Interviewer: The starting design is a nanobody against phosphoribosyl-ATP pyrophosphatase from Alphaproteobacteria, with residues numbered sequentially along each chain.

The target sequence is: MDTLARLEQVIAERRSASPDSSYVAKLNAKGIEAVAQKVGEEAVETIIAALSESREEVIGESADLIFHLLVLLQSRRIKLSEVMEELDRREGTSGLEEKASRKDN

The starting nanobody is: QVQLQESGGGLVQPGGSLRLSCAASGLDLDDYIMSWYRQAPGKERELVATTQLGDVFTQYADSVKGRFTISRDNAKNTVSLQMNSLKPEDTAVYYCNLRPRKRRLGENYWGQGTQVTVSS

How does it sit?

Designer: The structures and binding effects here are all computed predictions, not measurements. The nanobody lies against a mostly helical surface. In CDR2, its L53, V56 and F57 gather around the target's F67, also reaching Y23, V10 and L7 respectively, while its D55 forms a salt bridge with the target's R14. In CDR3, R101, K102 and R104 meet an acidic patch made of the target's E42, E45, E61 and D64. D30 in CDR1 pairs with the target's K26, and framework residue N74 hydrogen-bonds to the target's backbone at P19 and D20.

Interviewer: Does the mutant with F57L and R104Y improve predicted binding?

Designer: No, it is a regression. In the baseline, the best design so far, F57 rests against the target's L7 and F67, and R104 pairs with its E45. The mutant cannot be placed reliably, so its contacts are unknown. Leucine offers less hydrophobic surface and tyrosine lacks the positive charge, so either could be responsible.

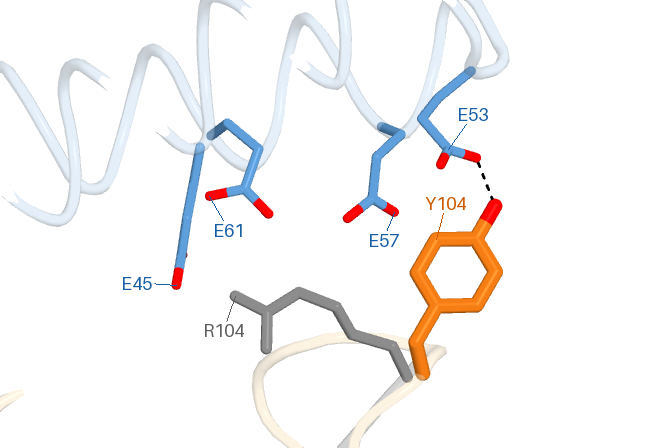
R104Y near the target's E45, E57 and E61, with the old side chain gray, the new one orange and target residues blue. In every panel, a dashed line is a polar contact in that particular model; the discussion ignores those that don't recur across predictions.

Interviewer: Up, down or flat: where does the prediction go with R101G and K102R?

Designer: Far down. The binder's R101 pairs with the target's D64, and K102 bridges E42, E61 and D64. After the substitutions, no dependable binding mode emerges. Glycine removes a side chain and may loosen CDR3, while arginine keeps the charge in a bulkier form, but their effects cannot be separated here.

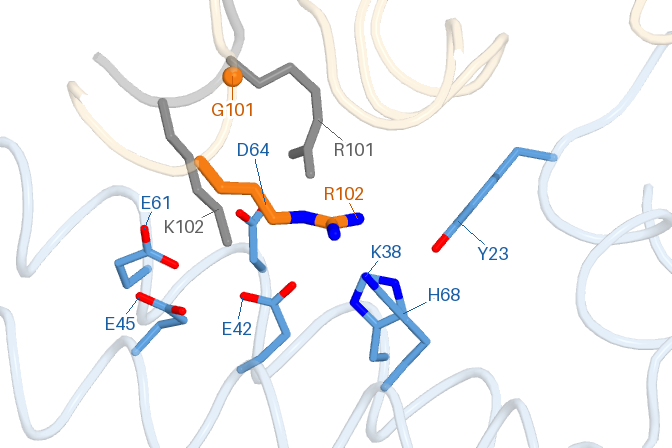
R101G and K102R, with target residues including E42, E61 and D64.

Interviewer: Summarise the expected consequence of D31H.

Designer: Essentially unaltered binding. This CDR1 position makes no lasting contact as either aspartate or histidine, which probably explains the indifference. The binder's K102 newly touches the target's E45, but the baseline stays.

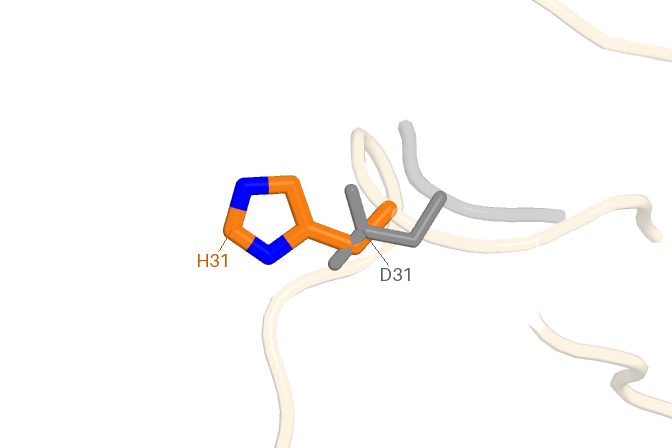
D31H, with no target residue close enough to be drawn.

Interviewer: Is D55Y with K102R predicted to be an improvement?

Designer: No, a step back. Tyrosine cannot reproduce the salt bridge from the binder's D55 to the target's R14, and arginine alters how position 102 could reach the acidic patch. The mutant's placement is too uncertain to show which matters.

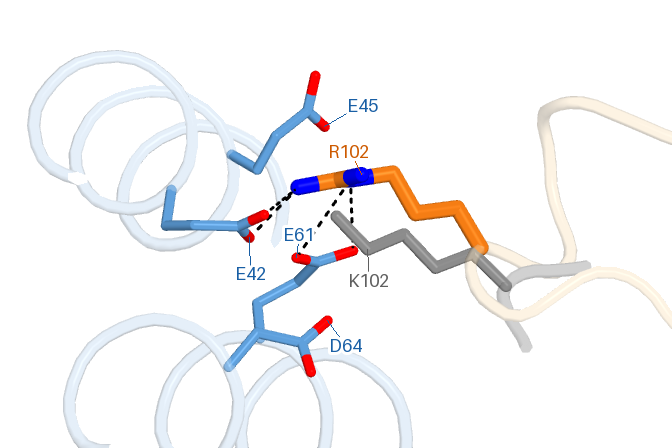
K102R beside the target's E42, E45, E61 and D64.

Interviewer: Which way does R103N move modelled binding?

Designer: It stays flat. In CDR3, R103 only grazes the target's E57, whereas asparagine lies against it and forms a hydrogen bond. That brings no evident advantage, perhaps because such a bond merely replaces one to water.

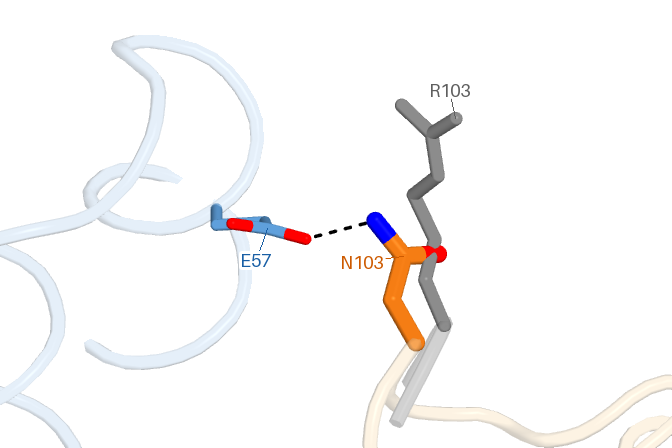
R103N beside the target's E57.

Interviewer: What is the predicted consequence of D55G with F57W?

Designer: Binding is about the same. Glycine gives up the salt bridge to the target's R14, but the backbone of the binder's G54 now hydrogen-bonds to that arginine. Tryptophan covers the target's L7 and F67 as phenylalanine does, and the binder's R72 no longer sits near the target's like-charged K26. Gains may be offsetting losses, and neither substitution is kept.

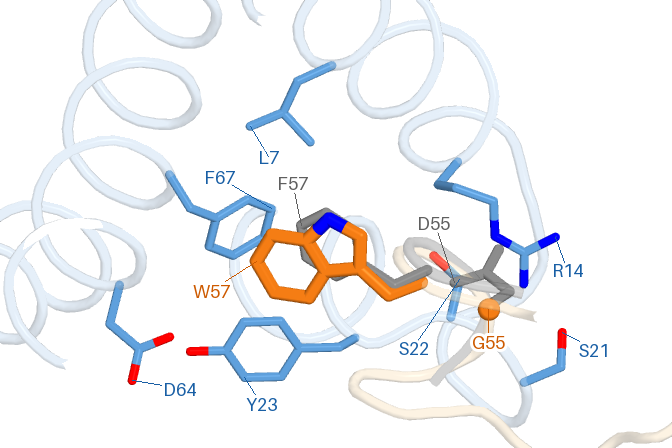
D55G and F57W, with target residues including L7, R14 and F67.

Interviewer: Do L53M and K102R together improve the prediction?

Designer: No, it is neither better nor worse. Methionine keeps contact with the target's F67 and exchanges Y23 for D64. Arginine bridges the target's E42, E45 and E61, letting go of D64. The binder's R101 gains a salt bridge to the target's E42 but also nears its positive K38. So K102R can be accommodated, at least in this company, which suggests its partners contribute to the earlier declines.

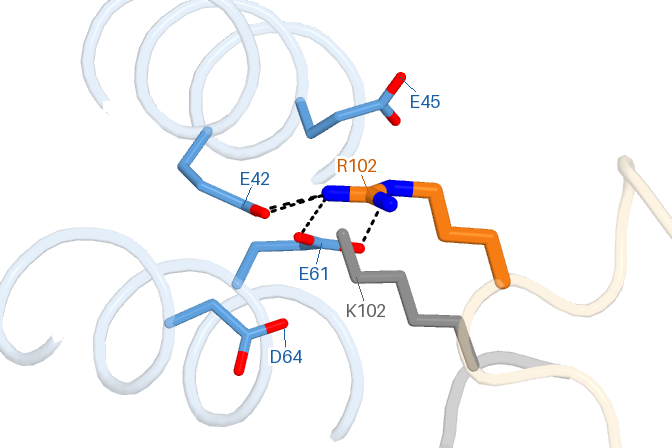
K102R among the target's E42, E45, E61 and D64.

Interviewer: Up, down or flat for D55Q, as modelled?

Designer: Down. Glutamine is longer and neutral, so it cannot form the salt bridge to the target's R14, and the complex has no trustworthy arrangement. Charge may be only part of the reason, since glycine is tolerated alongside F57W. A longer side chain may also fit poorly in this turn of CDR2.

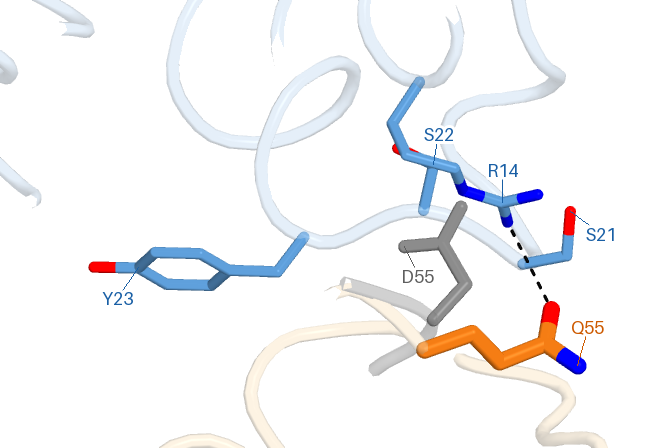
D55Q near the target's R14, S21, S22 and Y23.

Interviewer: Sum up the expected effect of D30E with R103Y.

Designer: Reduced binding. The binder's D30 touches the target's Y23 and pairs with K26, while R103 just brushes E57. Glutamate lengthens the acid, and tyrosine puts a ring near an acidic surface. With no reliable placement of the mutant, neither can be singled out.

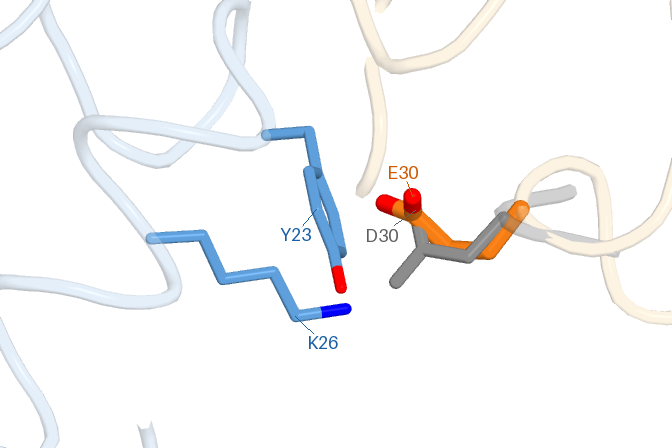
D30E beside the target's Y23 and K26.

Interviewer: Does R101D count as a predicted improvement?

Designer: No, it makes little difference. A salt bridge to the target's D64 becomes a meeting of negative charges, which would ordinarily be unfavorable. Elsewhere, the binder's K102 gains contact with the target's E45, and R72 leaves the target's S21. The contacts don't explain the tolerance well, but the R101 salt bridge appears dispensable.

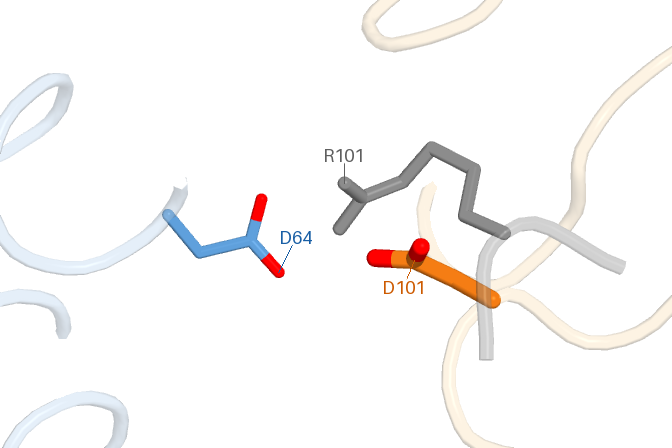
R101D beside the target's D64.

Interviewer: In which direction does Q52R take predicted binding?

Designer: Up. Glutamine at this CDR2 position has no persistent partner, whereas arginine reaches the target's D64 and forms a salt bridge. The binder's D55 also gains a hydrogen bond to the backbone of the target's Y23. R101 picks up the target's E42 while approaching K38, and R72 loses S21. The likely benefit is a charged anchor right beside the hydrophobic contacts of CDR2. This mutant becomes the baseline.

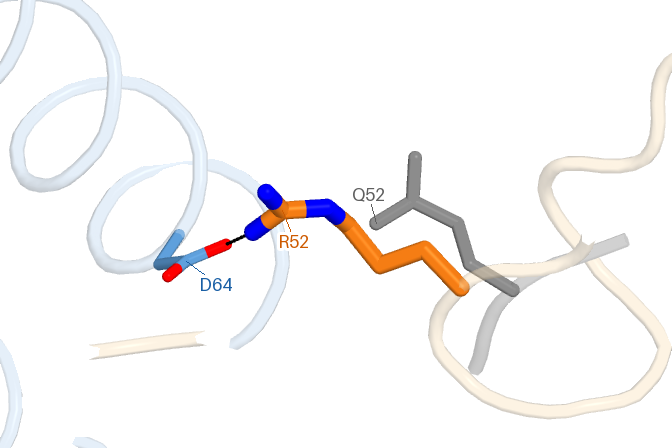
Q52R beside the target's D64.

Interviewer: What does L53Y mean for binding in the prediction?

Designer: Enhanced binding. Tyrosine retains leucine's contacts with the target's Y23 and F67, extends to H68 and hydrogen-bonds to D64. A ring tipped with a hydroxyl seems well suited to this boundary between aromatic and acidic residues. The binder's R101 loses its salt bridges to the target's E42 and D64, again suggesting they matter little. L53Y joins Q52R in the baseline.

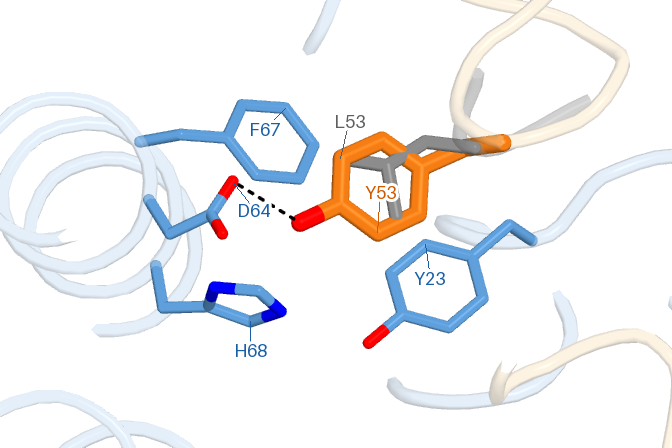
L53Y among the target's Y23, D64, F67 and H68.

Interviewer: Is the mutant with D31H and V56M expected to bind better?

Designer: Yes, it is an improvement. In the current baseline, V56 touches only the target's F67, while the longer, flexible methionine also reaches V10, R14 and V24. The binder's Y53 settles against the target's D64, and D30 loses contact with the target's Y23. H31 still has no stable partner, and D31H alone is neutral in the starting design, so better filling by methionine is the probable cause. Both substitutions are carried forward.

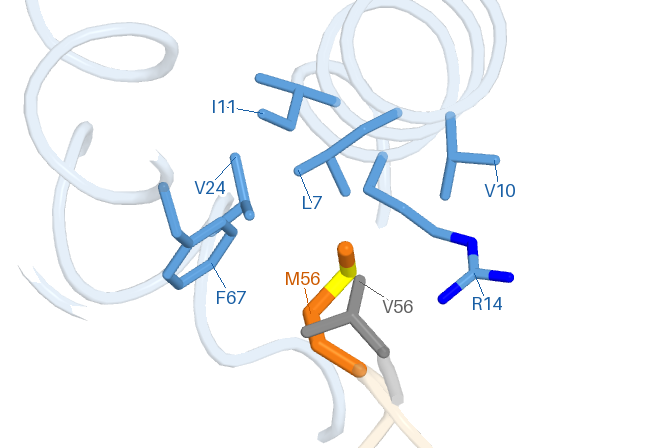
V56M, with target residues including V10, R14, V24 and F67.

Interviewer: Up, down or flat in the prediction for the reversion R52Q?

Designer: Sharply down. Glutamine scarcely reaches the target's D64, so the salt bridge disappears. The binder's Y53 also loses its hold on the target's D64 and H68, including the hydrogen bond. R101 returns to D64 and D30 to the target's Y23, without making up the loss. I infer that R52 both binds D64 and helps position the neighboring tyrosine.

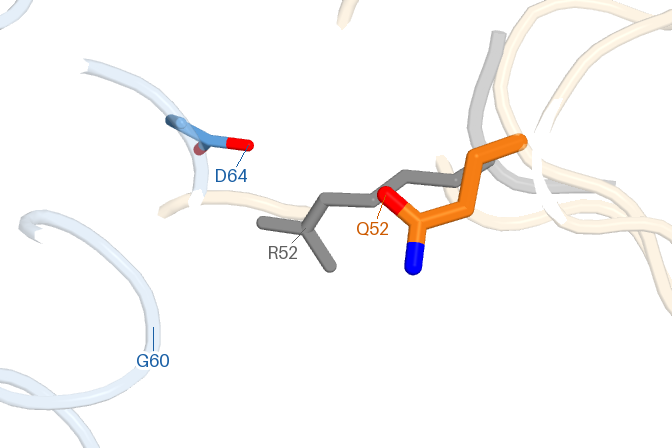
R52Q near the target's G60 and D64.

Interviewer: How would you summarise the modelled effect of D55N?

Designer: Greatly reduced binding. Asparagine is nearly the same shape and keeps the backbone hydrogen bond involving the target's R14 and the hydrogen bond to S22. It loses the R14 salt bridge and the bond to the backbone of the target's Y23. Nearby, the binder's Y53 loses close contact with the target's D64 and H68, and M56 with V24. D30 regains the target's Y23, while the binder's D73 nears the like-charged target D20. When this position has a side chain, a short acid seems best able to keep CDR2 seated.

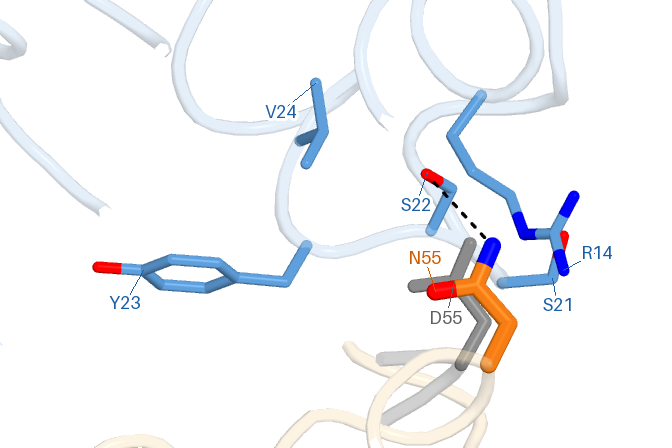
D55N among the target's R14, S22 and Y23.

Interviewer: Does Y53M with R103E improve on the baseline's prediction?

Designer: No, it falls short. Methionine still touches the target's Y23 and F67 but gives up D64 and H68, and the binder's R52 loses its salt bridge to D64. R103, which pairs with the target's E57 in this baseline, becomes an acid facing an acid. D30 regains the target's Y23. Either substitution could account for the decline.

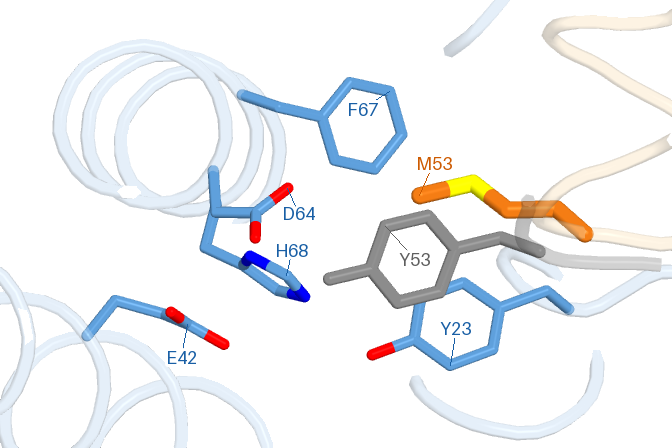
Y53M, with target residues including Y23, D64, F67 and H68.

Interviewer: Which design comes out best overall?

Designer: The one carrying D31H, Q52R, L53Y and V56M. Its predicted binding is far better than the starting design's, and its interface is modelled with confidence.

Its sequence is: QVQLQESGGGLVQPGGSLRLSCAASGLDLDHYIMSWYRQAPGKERELVATTRYGDMFTQYADSVKGRFTISRDNAKNTVSLQMNSLKPEDTAVYYCNLRPRKRRLGENYWGQGTQVTVSS

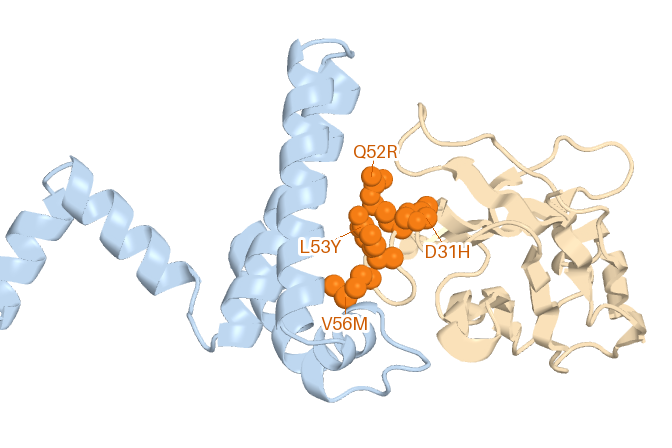
The final complex, with the target pale blue, the binder pale orange and side chains that differ from the start as orange spheres.

Interviewer: So what does this target want from a binder?

Designer: The predictions favor a CDR2 that joins hydrophobic packing to precisely placed polar groups. Arginine at 52 and tyrosine at 53 engage the target's D64 together, with the ring also meeting Y23, F67 and H68. Aspartate at 55 holds the target's R14, S22 and Y23 backbone. A long hydrophobic side chain at 56 fills the space by the target's V10, V24 and F67, and an aromatic at 57 covers L7 and F67.

Around that core, the favored design keeps positive side chains at 102 to 104 facing the target's glutamates, D30 paired with the target's K26, and N74 against its P19 and D20, though their individual worth is less clear. Positions 31 and 101 tolerate some change, as does 103 in the starting design. The predictions argue most clearly against glutamine at 52 and against either amide at 55. They also discourage combining R101G with K102R, and, less specifically, the paired substitutions that remove the aromatic ring at 53 or 57.